# Mutating a nanobody against a DUF5318 domain-containing protein

Our target was a DUF5318 domain-containing protein from Actinomycetota: MKLGLNAAIIGTSAGVDYRLAREATLQAWRGGELSREQVCDAQRELQRNAEFCGSETSRPCPVCERVDLVEVTYVFGPWLPKHGRCVTTAKEMARLAERKSASQGYVVEVCNECGWNHLTRSRAIGG

Our starting nanobody, numbered sequentially along its chain, was: QVQLVESGGGLVQAGGSLRLSCAASGRTFDIKAMGWFRQAPGKERESVAAISLLIGLPHYADSVKGRFTISRDNSKNTVYLQMNSLKPEDTAVYYCAASDSYDIDLVGGYVYWGQGTQVTVSS

Predicted complex (target, then binder):
Amino acid sequence: MKLGLNAAIIGTSAGVDYRLAREATLQAWRGGELSREQVCDAQRELQRNAEFCGSETSRPCPVCERVDLVEVTYVFGPWLPKHGRCVTTAKEMARLAERKSASQGYVVEVCNECGWNHLTRSRAIGG
Amino acid sequence: QVQLVESGGGLVQAGGSLRLSCAASGRTFDIKAMGWFRQAPGKERESVAAISLLIGLPHYADSVKGRFTISRDNSKNTVYLQMNSLKPEDTAVYYCAASDSYDIDLVGGYVYWGQGTQVTVSS
Repeated sequence: MKLGLNAAIIGTSAGVDYRLAREATLQAWRGGELSREQVCDAQRELQRNAEFCGSETSRPCPVCERVDLVEVTYVFGPWLPKHGRCVTTAKEMARLAERKSASQGYVVEVCNECGWNHLTRSRAIGG
Repeated sequence: QVQLVESGGGLVQAGGSLRLSCAASGRTFDIKAMGWFRQAPGKERESVAAISLLIGLPHYADSVKGRFTISRDNSKNTVYLQMNSLKPEDTAVYYCAASDSYDIDLVGGYVYWGQGTQVTVSS
């Protein structure tokens, strides 16, 4: 099984919304069960992808409240890198959507100031 | 080189809980995923749960969904397995493993392994 589509969806279905898991994490932080370091733990690669290629949102970071979140999309599927493809342009996304093989996209929100990060949603692409 | 150290195993009664930890050290910047495998006596090693260190996407074997939760702490290069509602059939040696790719196919996708920690669930 690949980390991608089939095994990666065991706990999710196509079009999964991660809002409940996100809120549970934030509640744990607000209640002191998780430290700021534990929730603001974006790896450097994720932060660089968010800075270089992220899609801006109008939603402020739920932890630091200093900047708005950006979103990055990682796509897994046939003929894509096993560690996932960070999709950086609408043209690349459109090309993936035209493929006959289905892929699965995962959208991650990232705070470029403090390093908060969390999955937001997933969806099927192409097919 | 990466070293993985498991902790948190032990003896617990059925219905109980344990929390396993796995700390990675060494050249950890290339690790993309970490996971837990288990092996009971006389059985093949099987995957239990895995998590992407980059995006936090978790994966679970059907036999543990709803009972086990994997989580990560990138600031400590550590993953955790919270095991609730434990059953005697969960008894096994639990191994932490790490991959330089997000491919969590069985043993072939994982290049670093811990020494294992024994989990025993009594009736």

Every structure and binding outcome here was predicted from a computed model, and none was measured.

## 1. Ser52→Asn + Gly109→Ser

We began with the binder's Ser52 in CDR2 and Gly109 in CDR3, neither of which kept steady contact with the target. With both mutations, the nanobody was predicted to bind about as strongly as before.

Asn52 only grazed the target's Phe76, and Ser109 found no partner. The pose shifted, and the binder's Lys32 lost its salt bridge to target Glu45, at no evident net cost. The starting design remained the running best.

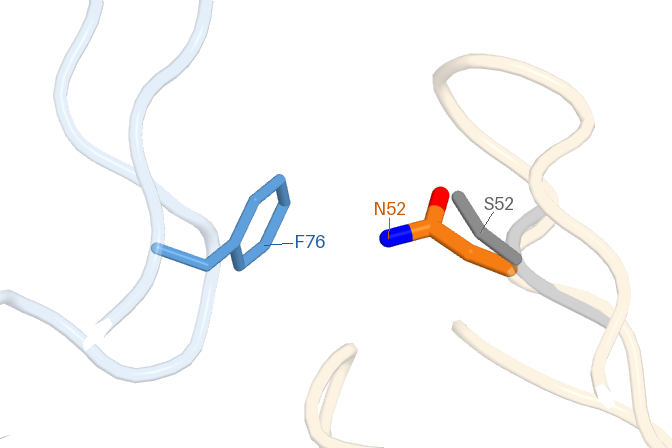
Ser52→Asn is shown near target Phe76, with the old side chain gray, the new one orange and the target's residues blue. Each close-up shows one of several predicted models, with close polar atoms joined by dashes; the text follows the consensus of the predictions, so the two can differ.

## 2. Ser52→Asn + Asp103→Asn

Here the same CDR2 mutation came with one at CDR3's Asp103, which rested against the target's Lys82. Compared with the running best, the pair produced tighter predicted binding.

In a shifted pose, Asn103 lay against target Phe76 and Lys82 and hydrogen-bonded to the backbone of Gly77 and Leu80. Binder residues 102 and 103 both made backbone-to-backbone hydrogen bonds with Lys82, and binder Asp100 gained a salt bridge to it. Asn52 again grazed Phe76, and the Lys32 salt bridge again disappeared.

An amide can donate hydrogen bonds to backbone carbonyls, which a carboxylate cannot. That made Asn103 a plausible cause, though this mutant did not isolate it. We carried both mutations forward.

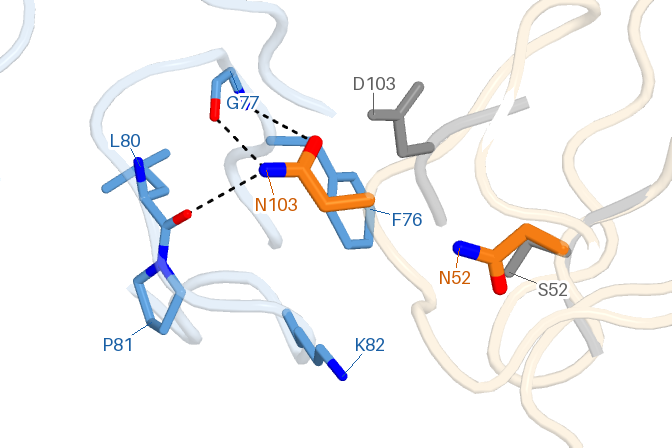
Asp103→Asn and Ser52→Asn appear with target Phe76, Gly77, Leu80, Pro81 and Lys82, the old binder laid onto the new pose.

## 3. Asn52→Leu + Leu57→Met

In CDR2, Asn52 brushed the target's Phe76, while Leu57 leaned on its Tyr106 and Leu119. After these mutations, the binder showed roughly the same predicted affinity as the running best.

Leu52 made fuller contact with Phe76, and Met57 kept both partners. But the pose moved, and CDR3 lost several contacts, including Asp100's salt bridge to target Lys82. Gains and losses may have cancelled, and we kept neither mutation.

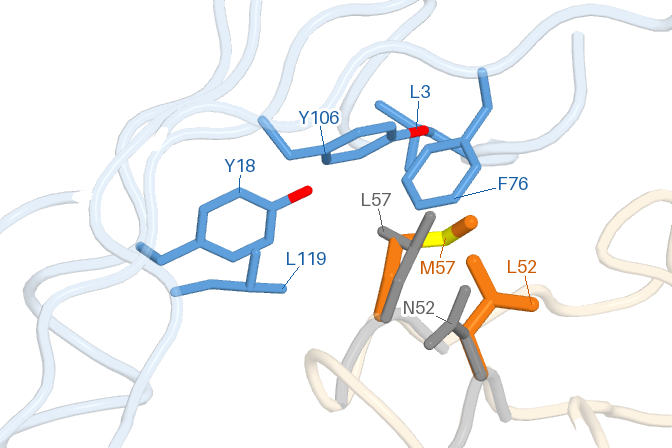
Leu57→Met and Asn52→Leu are shown with target residues including Phe76, Tyr106 and Leu119.

## 4. Leu57→Ala

Now the binder's Leu57, lying against Tyr106 and Leu119 on the target's strands, was cut back to a methyl group. Relative to the running best, this made the predicted interaction far stronger.

Ala57 touched only Tyr106. In CDR3, Tyr102 gained contact with target Glu45, while Asn103 gave up its contacts with Phe76, Leu80 and the Lys82 backbone. The contacts alone did not explain so large a gain; perhaps a smaller side chain let the binder settle more comfortably. This mutant became the running best.

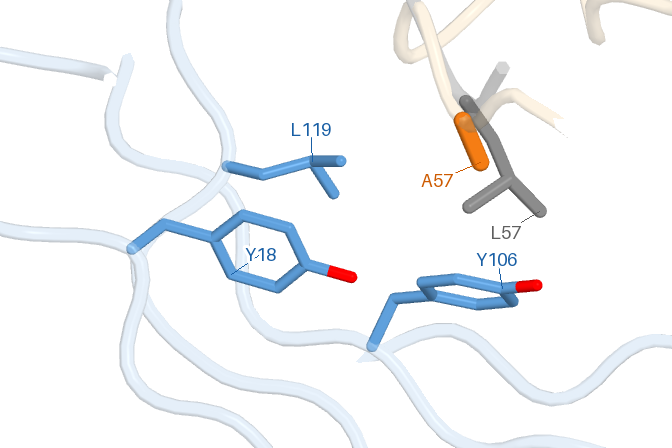
Leu57→Ala is shown with target Tyr18, Tyr106 and Leu119.

## 5. Ser101→Asn + Asn103→Asp

Back in CDR3, Ser101 sat against the target's Lys82, and Asn103 touched Gly77 and hydrogen-bonded to its backbone. The prediction for this pair was worse binding.

Asn101 still met Lys82, and Asp103 still met Gly77, but the hydrogen bond was gone. Binder Asp100 also lost its packing against Lys82, and framework Arg72 its salt bridge to target Asp41. The missing donor at 103 was a reasonable suspect, and the running best stood.

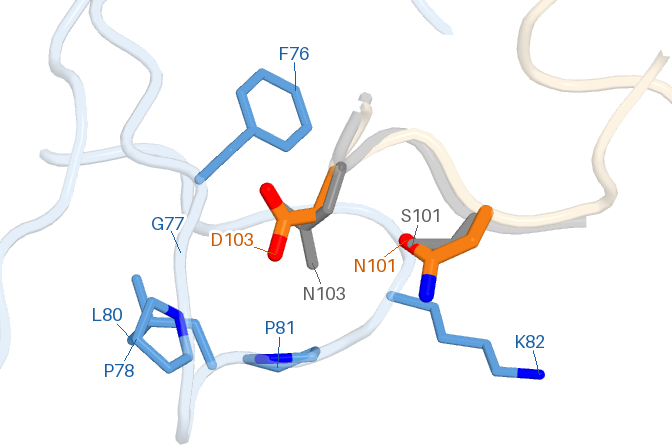
Asn103→Asp and Ser101→Asn appear with target residues including Phe76, Gly77 and Lys82.

## 6. Asn103→Asp

This time the binder's Asn103, with its hydrogen bond to target Gly77, was changed alone. The bottom line was much poorer predicted binding.

Asp103 only skimmed Gly77 and Lys82. Binder Asp100 and Tyr102 lost their packing against target Lys82 and Glu45, respectively. Position 103 therefore mattered by itself, probably because this target loop offered backbone carbonyls that suited a neutral donor. Why the previous pair suffered less was unclear. We kept Asn103.

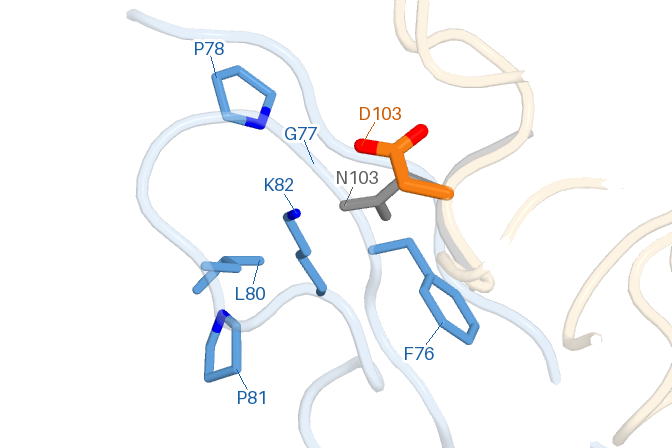
Asn103→Asp is shown with target Phe76, Gly77, Pro78, Leu80, Pro81 and Lys82.

## 7. Asp100→Lys

Asp100, in CDR3, lay against the target's Lys82 and formed a salt bridge with it. With that charge reversed, the nanobody was predicted to bind far less strongly.

The model could not place this mutant reliably, so we had no new contacts to read. Most likely, an attraction had become a repulsion between two lysines. Asp100 stayed.

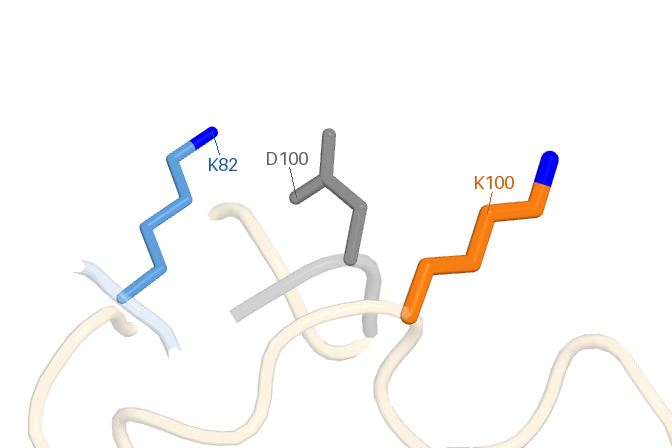
Asp100→Lys is shown with target Lys82.

## 8. Ser101→Asn + Tyr110→Phe

Of these two CDR3 residues, Ser101 touched the target's Lys82, and Tyr110 had no lasting partner. Compared with the running best, the mutations produced about equivalent predicted binding.

Asn101 kept the Lys82 contact, and Phe110 stayed out of the interface, where its missing hydroxyl presumably mattered little. Framework Asp73 gained a hydrogen bond to target Gln38 without evident benefit. Neither mutation was retained.

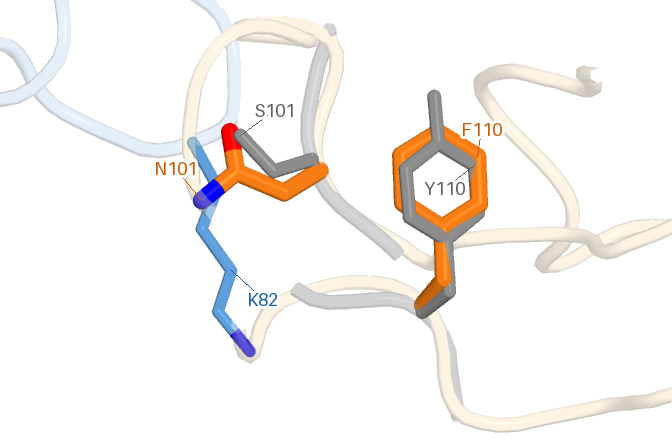
Ser101→Asn and Tyr110→Phe are shown with target Lys82.

## 9. Ile55→Thr + Tyr102→Gly

Ile55, in CDR2, nestled among the target's Tyr74, Phe76, Tyr106, Val108 and Leu119. Tyr102, in CDR3, touched target Glu45, Phe76 and His83, and hydrogen-bonded to Glu45 and the Lys82 backbone. After both mutations, the binder showed a large loss in predicted affinity.

No trustworthy pose emerged. Threonine brought a hydroxyl to a hydrophobic patch, and glycine removed a whole aromatic side chain. Either could have done the damage, and we discarded both.

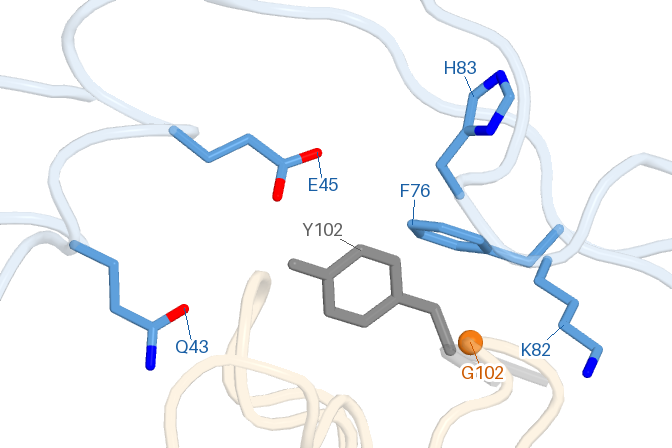
Tyr102→Gly appears with target Gln43, Glu45, Phe76, Lys82 and His83, the mutant laid onto the earlier design's pose.

## 10. Asn52→Asp + Ser101→Asp

Two acids now replaced the binder's Asn52, at the edge of target Phe76, and Ser101, against target Lys82. Relative to the running best, they made the predicted interaction far weaker.

Both kept the old contacts, but Asp101 formed no salt bridge with Lys82. Despite a few gains elsewhere, binder Asp100 lost its packing against Lys82, and framework Arg72 and Asn74 lost polar bonds to target Asp41. Charge beside an aromatic ring, or a second acid next to Asp100, might have been responsible. Neither mutation went forward.

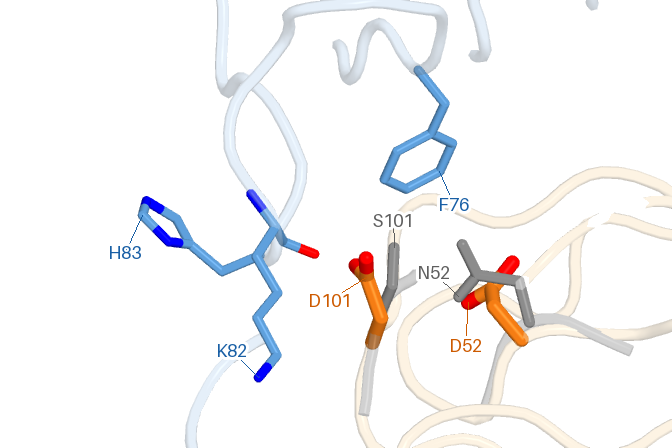
Ser101→Asp and Asn52→Asp are shown with target Phe76, Lys82 and His83.

## 11. Leu54→Tyr + Ile55→Val

In CDR2, Leu54 fitted against the target's helical Glu45 and Leu46 and its strand residue Tyr74, while Ile55 covered the neighboring hydrophobic patch. The computed call was far worse binding.

The mutant's placement was too uncertain to interpret. Tyrosine may have been too bulky, or valine too short to fill the patch; we could not separate the two. Leu54 and Ile55 remained.

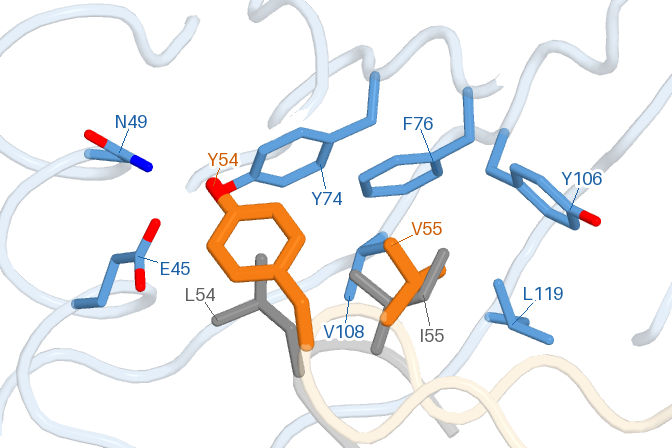
Ile55→Val and Leu54→Tyr appear with target residues including Glu45, Tyr74, Phe76 and Val108, the mutant laid onto the earlier design's pose.

## 12. Ser101→Asn

Here the binder's Ser101, beside target Lys82, was mutated by itself. The bottom line was essentially unchanged predicted binding.

Asn101 held the same contact, suggesting that either small, neutral polar residue would serve. This also pointed to Asp103 as the liability in mutant 5. We stayed with serine.

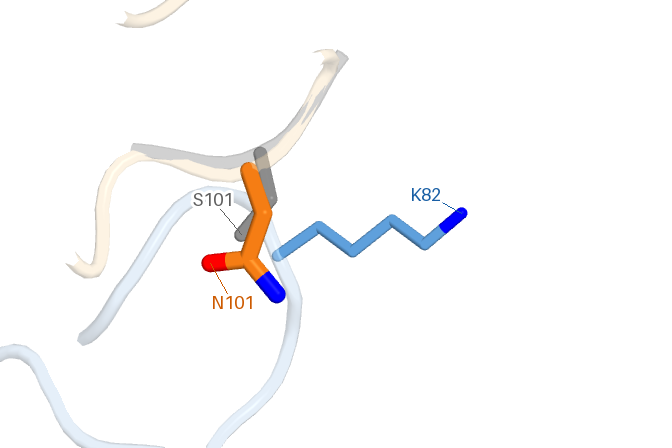
Ser101→Asn is shown with target Lys82.

## 13. Asn52→Val + Leu53→Tyr

These CDR2 neighbors made only glancing contacts, Asn52 with the target's Phe76 and Leu53 with its Gln43. With both replaced, the nanobody was predicted to bind much less strongly.

Val52 pressed against Phe76, while Tyr53 still only grazed Gln43. The pose shifted, adding hydrogen bonds elsewhere but breaking three binder contacts: Arg72 with target Asn117, Asn74 with Gln43, and Asp100's packing with Lys82. Branching or bulk may have reseated the loop unfavorably. The running best was unchanged.

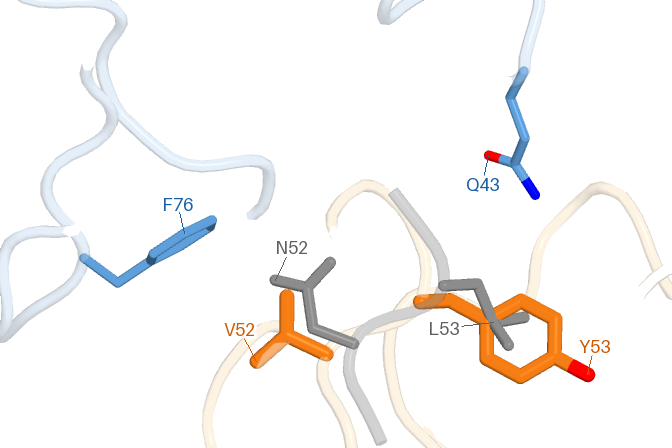
Asn52→Val and Leu53→Tyr are shown with target Gln43 and Phe76.

## 14. Gly109→Ser

Gly109, in CDR3, had no consistent contact with the target. Compared with the running best, serine there produced about the same predicted binding.

Ser109 found no partner either, which probably explained the indifference. Binder Arg72 lost its salt bridge to target Asp41, so that bridge appeared dispensable. We kept glycine.

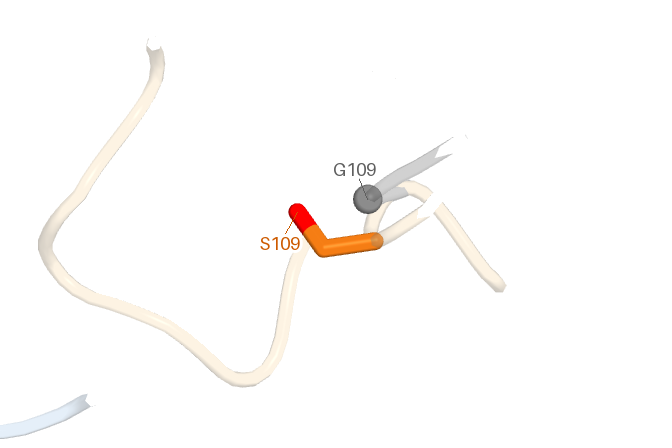
Gly109→Ser is shown with no target residue close enough to be drawn.

## 15. Ser101→Tyr

The binder's Ser101, against target Lys82, was next exchanged for an aromatic residue. After this mutation, the binder showed a loss in predicted affinity.

Tyr101 still touched Lys82, but binder Asp100 lost both its packing and its salt bridge there, and Asn103 lost its packing against target Gly77. Since asparagine had been tolerated, the larger ring probably disturbed its neighbors. Ser101 stayed.

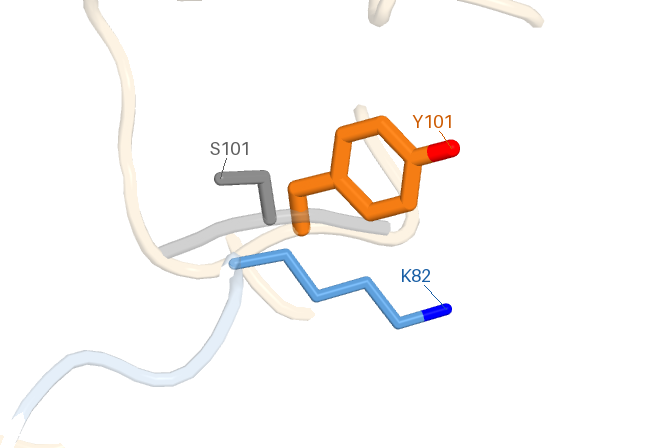
Ser101→Tyr is shown with target Lys82.

## 16. Ala57→Val

Ala57, in CDR2, touched only the target's Tyr106. Relative to the running best, valine made the predicted interaction weaker.

Val57 reached target Leu119 as well, and binder Asn103 gained contacts with Phe76 and the backbone of Leu80 and Pro81. More contacts, then, did not mean a better prediction. Alanine had now outperformed both leucine and valine, suggesting a preference for small size, and we kept it.

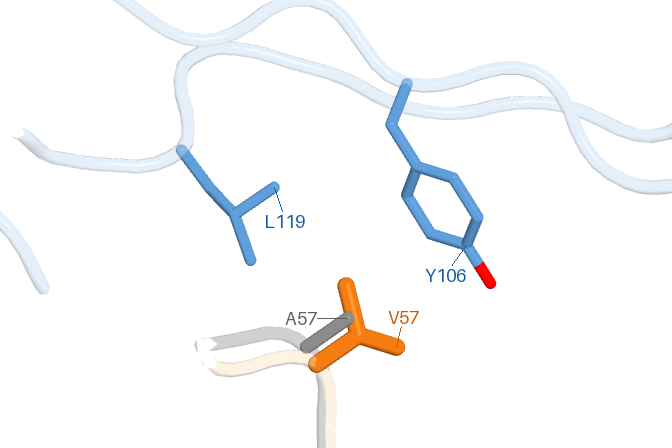
Ala57→Val is shown with target Tyr106 and Leu119.

## 17. Lys32→His + Leu54→Phe

Lys32, in CDR1, just brushed the target's Lys82, while CDR2's Leu54 sat against Glu45, Leu46 and Tyr74. The computed call was much worse binding.

The model gave no dependable arrangement for the complex. Both mutants with an aromatic residue at 54 had now fared badly, hinting at limited room, although each carried a second mutation. We kept neither change.

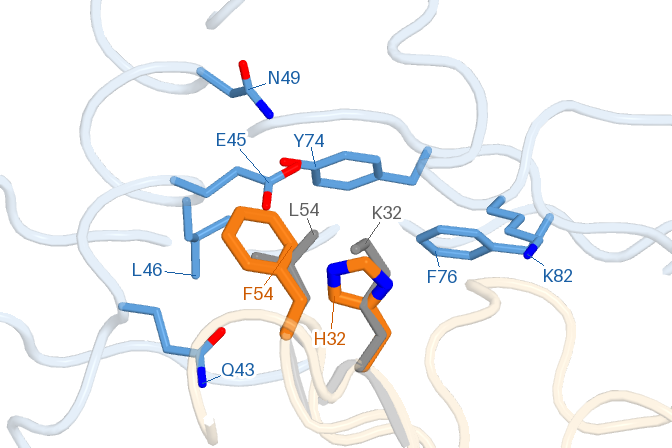
Leu54→Phe and Lys32→His appear with target residues including Glu45, Leu46, Tyr74 and Lys82, the mutant laid onto the earlier design's pose.

## What the target wanted from a binder

The best design overall was mutant 4, carrying Ser52→Asn + Leu57→Ala + Asp103→Asn. It was predicted to bind far better than the start, with a confidently modelled interface.

Its sequence was: QVQLVESGGGLVQAGGSLRLSCAASGRTFDIKAMGWFRQAPGKERESVAAINLLIGAPHYADSVKGRFTISRDNSKNTVYLQMNSLKPEDTAVYYCAASDSYNIDLVGGYVYWGQGTQVTVSS

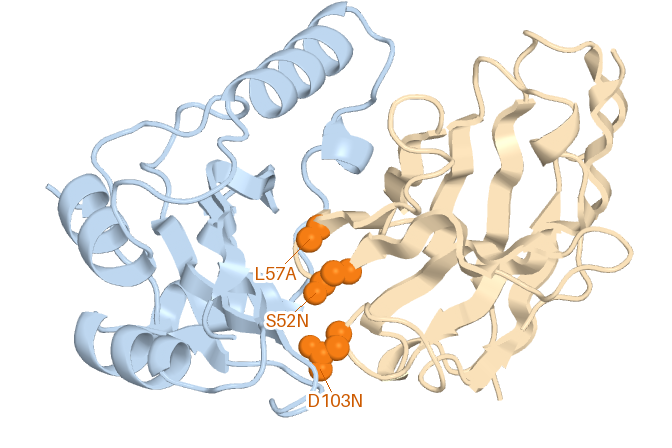
The final complex shows the target in pale blue, the binder in pale orange and the side chains that differ from the start as orange spheres.

In CDR2, the predictions favored aliphatic side chains of the right size. Leu54 met target Glu45, Leu46 and Tyr74, and Ile55 covered Tyr74, Phe76, Tyr106, Val108 and Leu119, though neither was mutated alone. At 57, beside target Tyr106, they clearly favored alanine.

In CDR3, they favored an acid at 100 for target Lys82, a small neutral residue at 101, and asparagine at 103 for the Gly77 backbone. Tyr102 linked target Glu45, Phe76 and His83, but was likewise changed only in a pair. Framework Arg72 and Asn74 added contacts around target Asp41, Gln43 and Asn117. Asn52 had no demonstrated benefit of its own, and the mutations at 109 and 110 offered nothing.

The predictions argued against lysine at 100, tyrosine at 101, aspartate at 103, and leucine or valine at 57. More tentatively, they discouraged aromatics at 53 or 54, a smaller or polar residue at 55, glycine at 102, and extra acids at 52 and 101. Above all, they favored a well-fitted CDR2 and an undisturbed CDR3 hold on the target's Lys82 loop over simply adding contacts.